Side-chain choices for a minibinder against a Helicobacter DUF4406 protein

The target was a DUF4406 domain-containing protein from Helicobacter, with this sequence: MMIFVSSPYAAVLSSIKDEAEALSTITSLALDGCKAVVDMGYIPLSPVLAFEGVYNERTQRDCAIGASLEMLKKCDAIYIVRSPYNEYSQGMILEKELATRLNMLIYEGVRNGNTRL

The binder began as this 87-residue helical design: NFSDYFDYFYSTIKALEENGIISEADFNFLVSAAKKAEKIPNADPDTVYYVMLSIAYRAEEADEDEDEDGLSLEELAESYLDYLESA

Folding the sequences together gives this model.
Amino acid sequence: MMIFVSSPYAAVLSSIKDEAEALSTITSLALDGCKAVVDMGYIPLSPVLAFEGVYNERTQRDCAIGASLEMLKKCDAIYIVRSPYNEYSQGMILEKELATRLNMLIYEGVRNGNTRL
Amino acid sequence: NFSDYFDYFYSTIKALEENGIISEADFNFLVSAAKKAEKIPNADPDTVYYVMLSIAYRAEEADEDEDEDGLSLEELAESYLDYLESA
Repeated sequence: MMIFVSSPYAAVLSSIKDEAEALSTITSLALDGCKAVVDMGYIPLSPVLAFEGVYNERTQRDCAIGASLEMLKKCDAIYIVRSPYNEYSQGMILEKELATRLNMLIYEGVRNGNTRL
Repeated sequence: NFSDYFDYFYSTIKALEENGIISEADFNFLVSAAKKAEKIPNADPDTVYYVMLSIAYRAEEADEDEDEDGLSLEELAESYLDYLESA
């Protein structure tokens, strides 16, 4: 089972002034999601990690959004990384909307968060 | 059922135009761009419609802080079409 990892990118960049810190946070959230999927016994697929350095954020953001949605459609389920940035992440909002319309299984949490309590 | 995505897309951007959030010219451009993208080999209609919605919503936000070199709605849609055609 291949699970799409939905995590914030642009919302983090706009929220954290220091670019190096913002990029480190983006990568950490994506890795946490991927590790959570591995802990569930499934195969993670993160567009954030896969597209790092591939699309120009200023001129190709829509290309990246479109590519992420296409990747989602190739997965069996979606895992949504819970973070303070989710409400502001257009990419995550669209990914969740499409997953819902496709009747995909939706997981949500932080690494180990689904079962920690 | 991909035809339902067009109806949702069209209704949504029409509402944005009727409320003055996007211009009639931008509304017509988005509809035309989405229809062009439907004819591109390997383009997925529901993905196209969701991307065009994303473009329309960002025009609504008109946030100068996010994009000092800001692309217009038309430039964003054309950039996406060029991406699809080059794929």

The site on the target comprised loop residues Tyr55, Arg58 and Thr59 and helical stretches from Arg61 to Lys73 and Gln90 to Leu102, where leucines lay among charged side chains. All structures and binding effects here were computed, not measured. Mutations always refer to the binder.

Trial 1 made Ser79Asn in helix 4 of the starting design, which had no reliable pose from which to read contacts. The calculation favored it, and it became the current lead. Asn79 hydrogen-bonded to the backbone of target Thr59, perhaps because its amide reached farther than serine's hydroxyl.

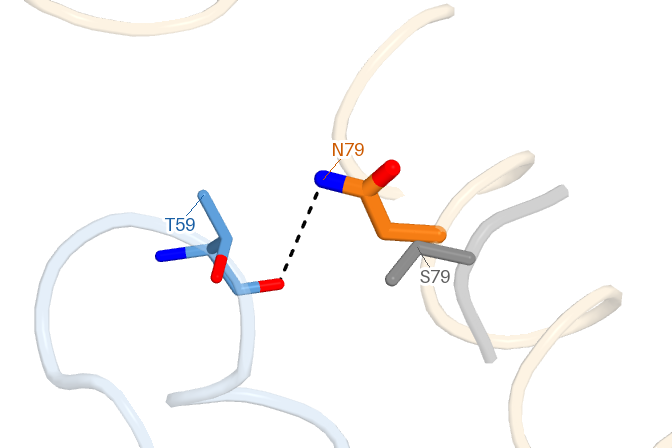
Ser79Asn beside target Thr59, with the old side chain gray, the new one orange and the target blue. Throughout, dashed lines are the polar contacts of just the one model drawn; the text counts only contacts that most of the models share.

Trial 2 tested Tyr50Leu/Tyr83Trp. In helix 3, Tyr50 lay against target Leu69, Leu94, Glu97 and Leu98; in helix 4, Tyr83 hydrogen-bonded to target Tyr55 and touched Cys63. The pair ranked about level with the lead and was not kept. Leu50 covered the same patch, while Trp83 lost the hydrogen bond but added target Ala67, possibly an even trade.

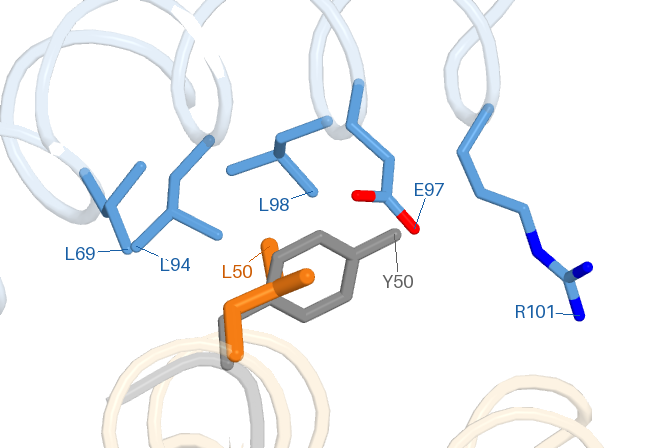
Tyr50Leu among target Leu69, Leu94, Glu97 and Leu98.

Trial 3 isolated Tyr50Leu on that leucine-rich patch. Predicted binding was again essentially unchanged, so the lead stayed. Leu50 kept the target leucines but not Glu97, suggesting that nonpolar contact mattered more than the ring or hydroxyl.

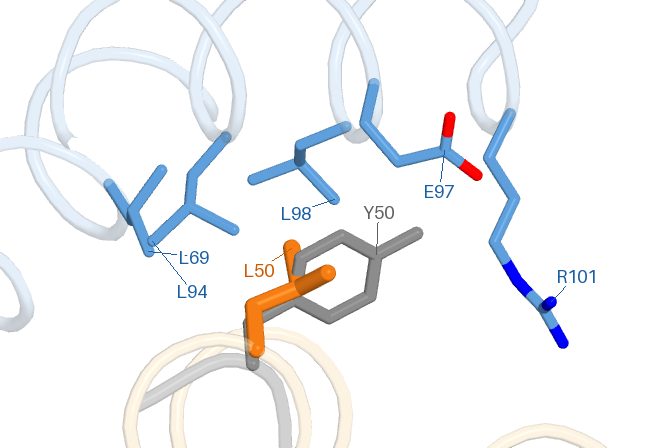
Tyr50Leu alone, facing target Leu69, Leu94, Glu97 and Leu98.

Trial 4 introduced Tyr5Val/Arg58Gln. Tyr5 in helix 1 rested on target Arg101, and binder Arg58 in helix 3 formed a salt bridge with target Asp62 while lying against the like-charged Arg61. The variant ranked lower. It adopted another pose, with Gln58 on target Leu31 and Cys34. Losing the bridge may have unseated it, though Tyr5Val, which lost its contact, could have contributed.

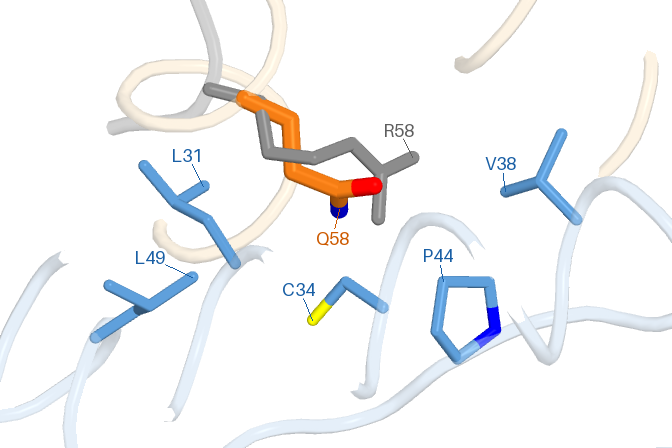
Arg58Gln near target Leu31 and Cys34, with the earlier binder overlaid on the variant's pose.

Trial 5 was Ile55Ala/Leu71His. Ile55 in helix 3 touched target Asp62, and loop residue Leu71 touched target Thr59. The calculation had no real preference, and the lead stood. Ala55 only grazed Asp62, but His71 added target Arg58 and helix 4 gained contacts, which may have compensated.

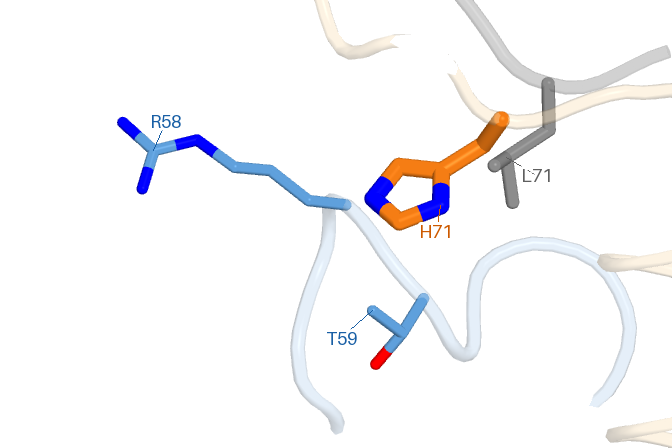
Leu71His next to target Arg58 and Thr59.

Trial 6 changed the same isoleucine over target Asp62 with Ile55Lys. This was predicted to weaken binding. No dependable pose emerged, despite the apparent chance of a salt bridge. Possibly another positive charge was unwelcome near binder Arg58 and target Arg61.

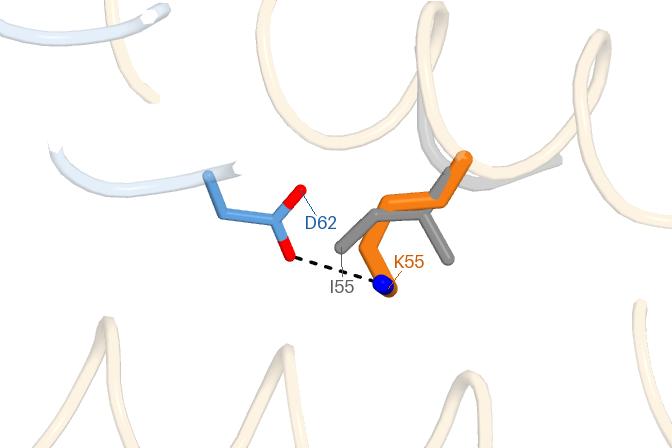
Ile55Lys with target Asp62.

Trial 7 combined Asp4Asn/Tyr50Asp/Asn79Glu/Tyr80Trp. The old residues met, respectively, target Arg101 through a backbone hydrogen bond, the leucine patch, the Thr59 backbone and Cys63. The combination ranked far lower and could not be placed reliably. Putting a carboxylate among leucines and removing the donor at 79 were plausible costs, but neither was tested alone.

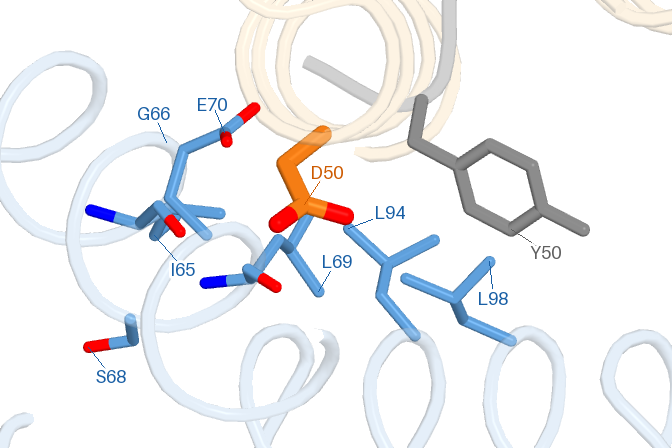
Tyr50Asp, overlaid on the earlier pose, near target Leu69, Leu94 and Leu98.

Trial 8 made Thr47Ile/Gly70Glu. Thr47 in helix 3 sat against target Gly66, Leu69 and Glu70 and hydrogen-bonded to Glu70 and Lys73; binder Gly70, in a loop, had no stable contact. The pair was expected to give a stronger binder and became the current lead. Ile47 gave up the hydrogen bonds but packed against all those residues, and binder Asp44 no longer sat close to target Glu70. Better packing and less repulsion could explain it, although the new glutamate, which found no partner, was not tested separately.

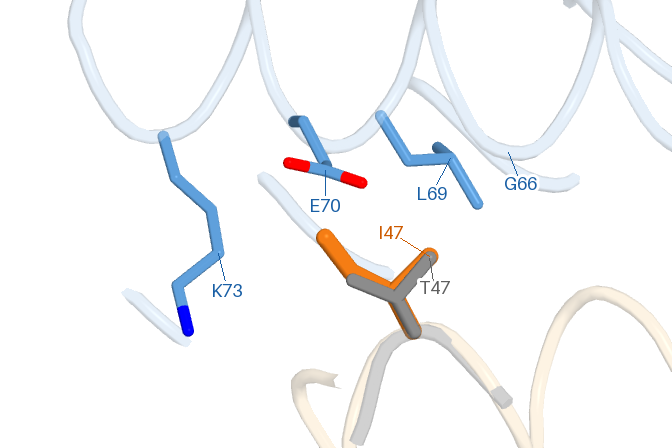
Thr47Ile against target Gly66, Leu69, Glu70 and Lys73.

Trial 9 brought together Asp46Glu/Tyr50Leu/Ser54Asn/Leu76Asn. In helix 3, Asp46 paired with target Lys73, Tyr50 covered the leucines, and Ser54 brushed target Asp62, Ile65, Gln90 and Leu94. Leu76 in helix 4 skimmed target Arg58 and Asp62. The set ranked higher and was carried forward whole. Glu46 kept the salt bridge and reached target Leu98, Leu50 touched Leu94 and Leu98, Asn54 settled on Leu94, and Asn76 remained marginal. Longer side chains at 46 and 54 may have helped, since Tyr50Leu alone had been neutral.

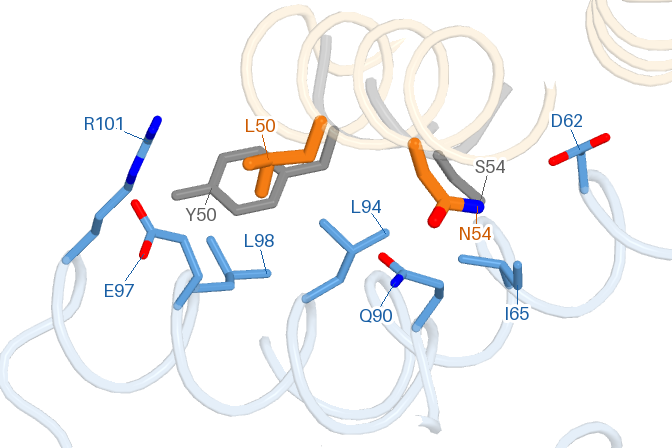
Tyr50Leu/Ser54Asn near target Gln90, Leu94 and Leu98.

Trial 10 applied Tyr83Trp by itself to the ring lying on target Tyr55 and Cys63. The ranking hardly moved, and tyrosine was retained. Tryptophan again exchanged the hydrogen bond for contact with target Ala67, so either aromatic seemed adequate.

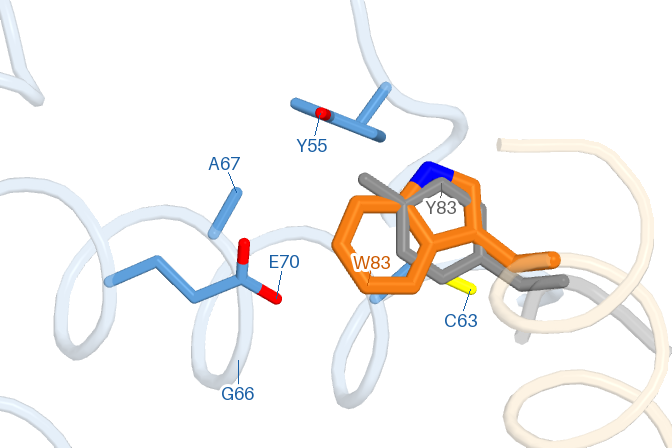
Tyr83Trp beside target Tyr55, Cys63 and Ala67.

Trial 11 was Val51Leu/Leu71Met. Val51 in helix 3 touched target Asp62, while Leu71 now lay on target Arg58 and Thr59. The calculation disfavored the pair. Leu51 gained target Ile65, but Met71 lost target Arg58 and binder Ile47 lost target Gly66. Extra bulk at 51 may have nudged the helix away, though the loop mutation could also have been responsible.

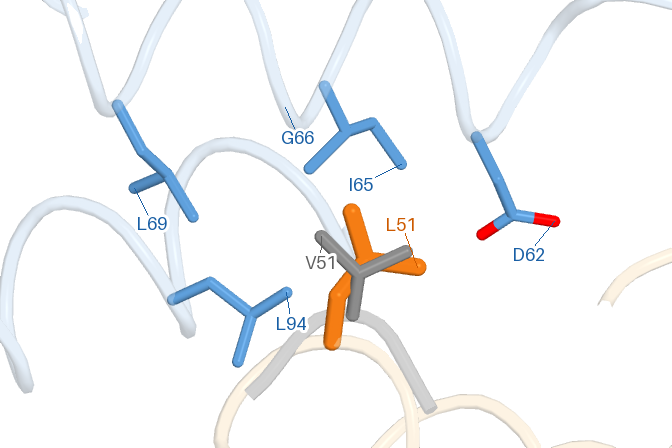
Val51Leu near target Asp62, Ile65 and Gly66.

Trial 12 tested Glu46Asp/Leu50Val/Ile55Val/Tyr80Glu. Glu46 and Leu50 together engaged target Lys73, Leu94 and Leu98, while Ile55 and Tyr80 covered target Asp62, with Tyr80 also on Cys63. The result was expected to be a much weaker binder, and it had no convincing pose. Shortening several contact residues while placing an acid near Asp62 probably combined lost packing with repulsion.

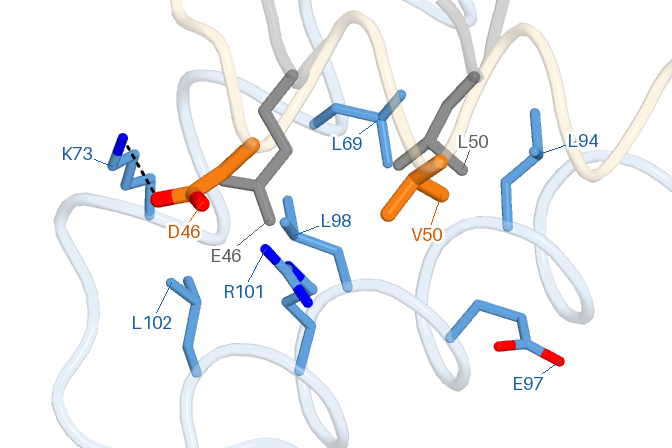
Leu50Val/Glu46Asp with target Lys73, Leu94 and Leu98.

Trial 13 made Asn76Ser, where asparagine only brushed target Arg58 and Asp62. It ranked about the same and was not adopted. Ser76 just grazed Asp62, consistent with a peripheral position.

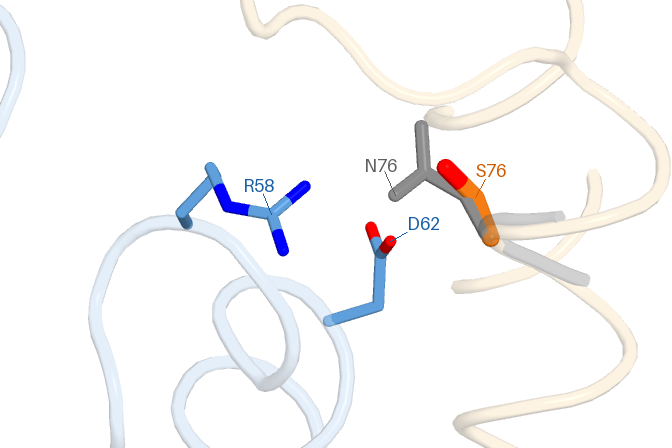
Asn76Ser near target Arg58 and Asp62.

Trial 14 was Ile55Gly/Asn76Gln, changing that same asparagine and the isoleucine on target Asp62. It was inferior by the score. Gln76 hydrogen-bonded to the backbone of target Arg58 and Arg61, but Gly55 made no lasting contact. Lost packing and glycine's poor helix propensity may have outweighed the new bonds.

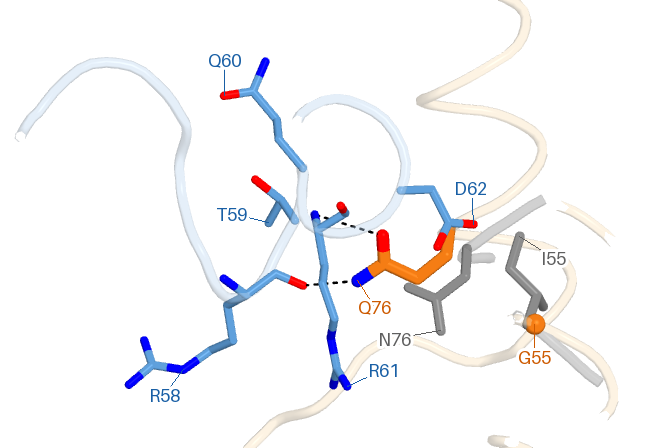
Asn76Gln/Ile55Gly alongside target Arg58, Arg61 and Asp62.

Trial 15 used Arg58Leu, replacing the binder arginine that paired with target Asp62 beside Arg61. Binding was predicted to weaken. The pose shifted, putting Leu58 on target Cys34 and Lys35. Together with trial 4, this suggested that the arginine helped hold the binder in place despite its positive neighbor.

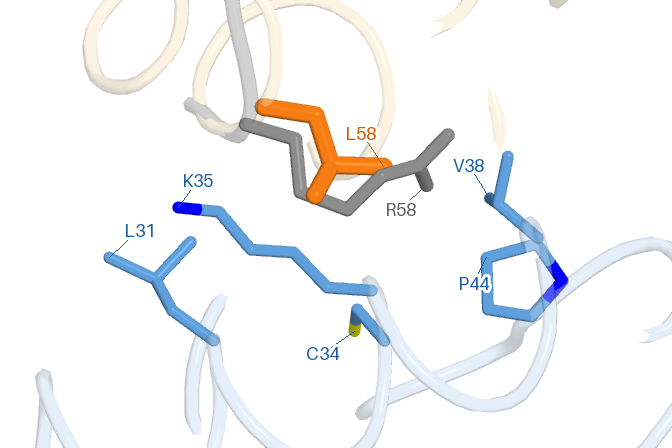
Arg58Leu near target Cys34 and Lys35, with the earlier binder overlaid on the variant's pose.

Trial 16 introduced Glu61Thr in helix 3, where glutamate lightly touched target Gln90. The calculation was indifferent, leaving the lead unchanged. Thr61 had no persistent contact, so the original one probably mattered little.

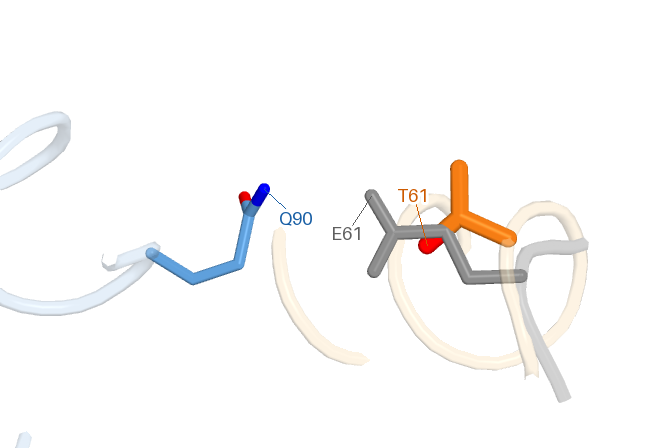
Glu61Thr with target Gln90.

Trial 17 tested Tyr8Glu/Glu66Gly. Tyr8 in helix 1 scarcely reached target Arg101, and binder Glu66, in a loop, had no regular partner. The pair was predicted to strengthen binding and became the current lead. Glu8 formed a salt bridge with Arg101, the likeliest explanation, though an indirect effect of the new loop glycine could not be excluded.

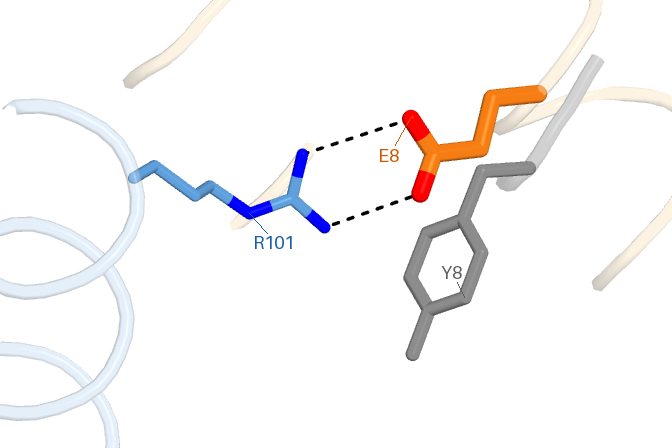
Tyr8Glu facing target Arg101.

Trial 18 made Glu78Ser at a helix 4 position without a stable target contact. It ranked level with the lead and was left out. Serine likewise stayed clear of the target, presumably why little changed.

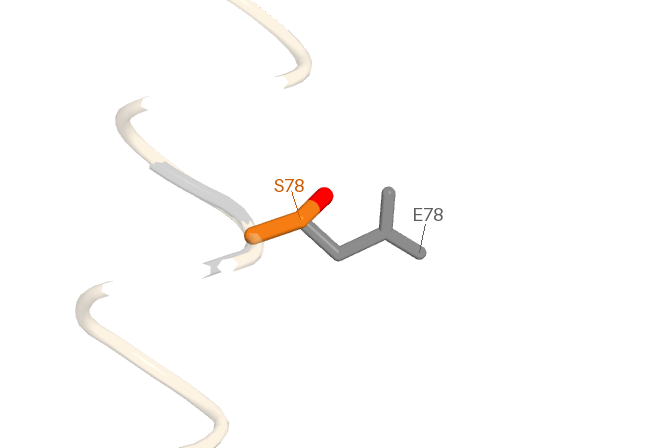
Glu78Ser, with no target residue close enough to draw.

Trial 19 combined Glu46Asp/Asn79His. Glu46 bridged to target Lys73 and lay on Leu98, and Asn79 bonded to the target's Thr59 backbone. The variant ranked lower. Asp46 hardly reached either partner, and His79 touched Thr59 without the hydrogen bond. Either loss might have been responsible, though aspartate had managed the salt bridge in earlier designs.

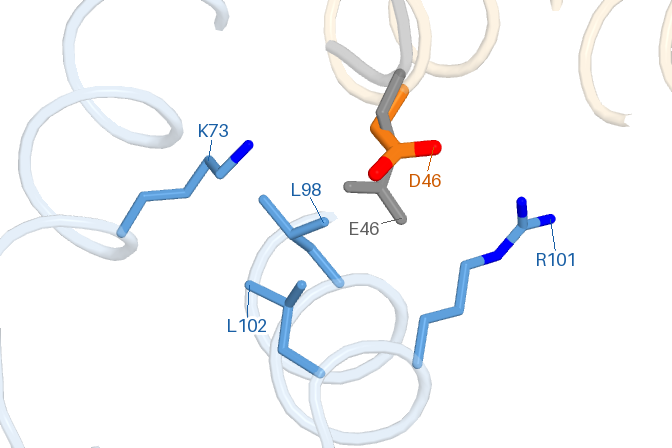
Glu46Asp near target Lys73 and Leu98.

The best design overall came from trial 17 and ranked far higher than the start, with a confidently predicted interface. It carried Tyr8Glu/Asp46Glu/Thr47Ile/Tyr50Leu/Ser54Asn/Glu66Gly/Gly70Glu/Leu76Asn/Ser79Asn, giving this sequence: NFSDYFDEFYSTIKALEENGIISEADFNFLVSAAKKAEKIPNADPEIVYLVMLNIAYRAEEADEDGDEDELSLEENAENYLDYLESA

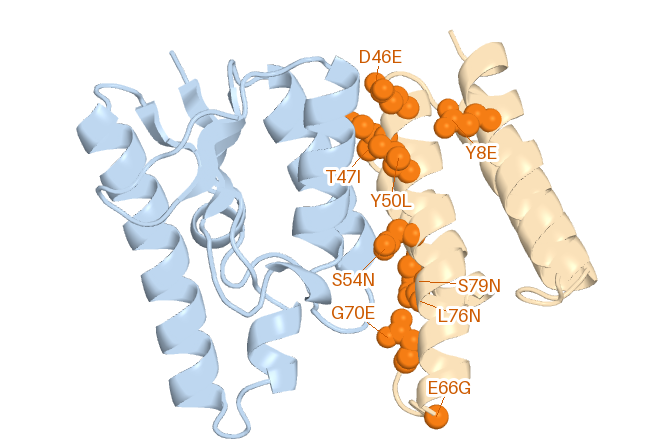
The final complex, with the target pale blue, the binder pale orange and side chains that differ from the start as orange spheres.

The predictions favored a binder that laid helix 3 across the target's helices, with nonpolar Ile47 over target Gly66 and Leu69, leucine or tyrosine at 50 on the leucine patch, and Val51 and Ile55 against target Asp62. Around these, they favored matched charges: binder Arg58 with target Asp62, Asp44 and Glu46 with target Lys73, and Glu8 with target Arg101. Binder amides supplied hydrogen bonds, Asn54 to target Gln90 and Asn79 to the Thr59 backbone, and Asn79 was the only gain isolated by a single mutation. Binder Leu71 covered the target loop, while aromatics at 80 and 83 met target Cys63, with 83 also on Tyr55.

The calculation disfavored replacing binder Arg58 with leucine or putting lysine at 55. Less certainly, since they came in combinations, it also disfavored acids at 50, 79 or 80, histidine at 79, glycine at 55, more bulk at 51, and shortening Glu46 or Leu50.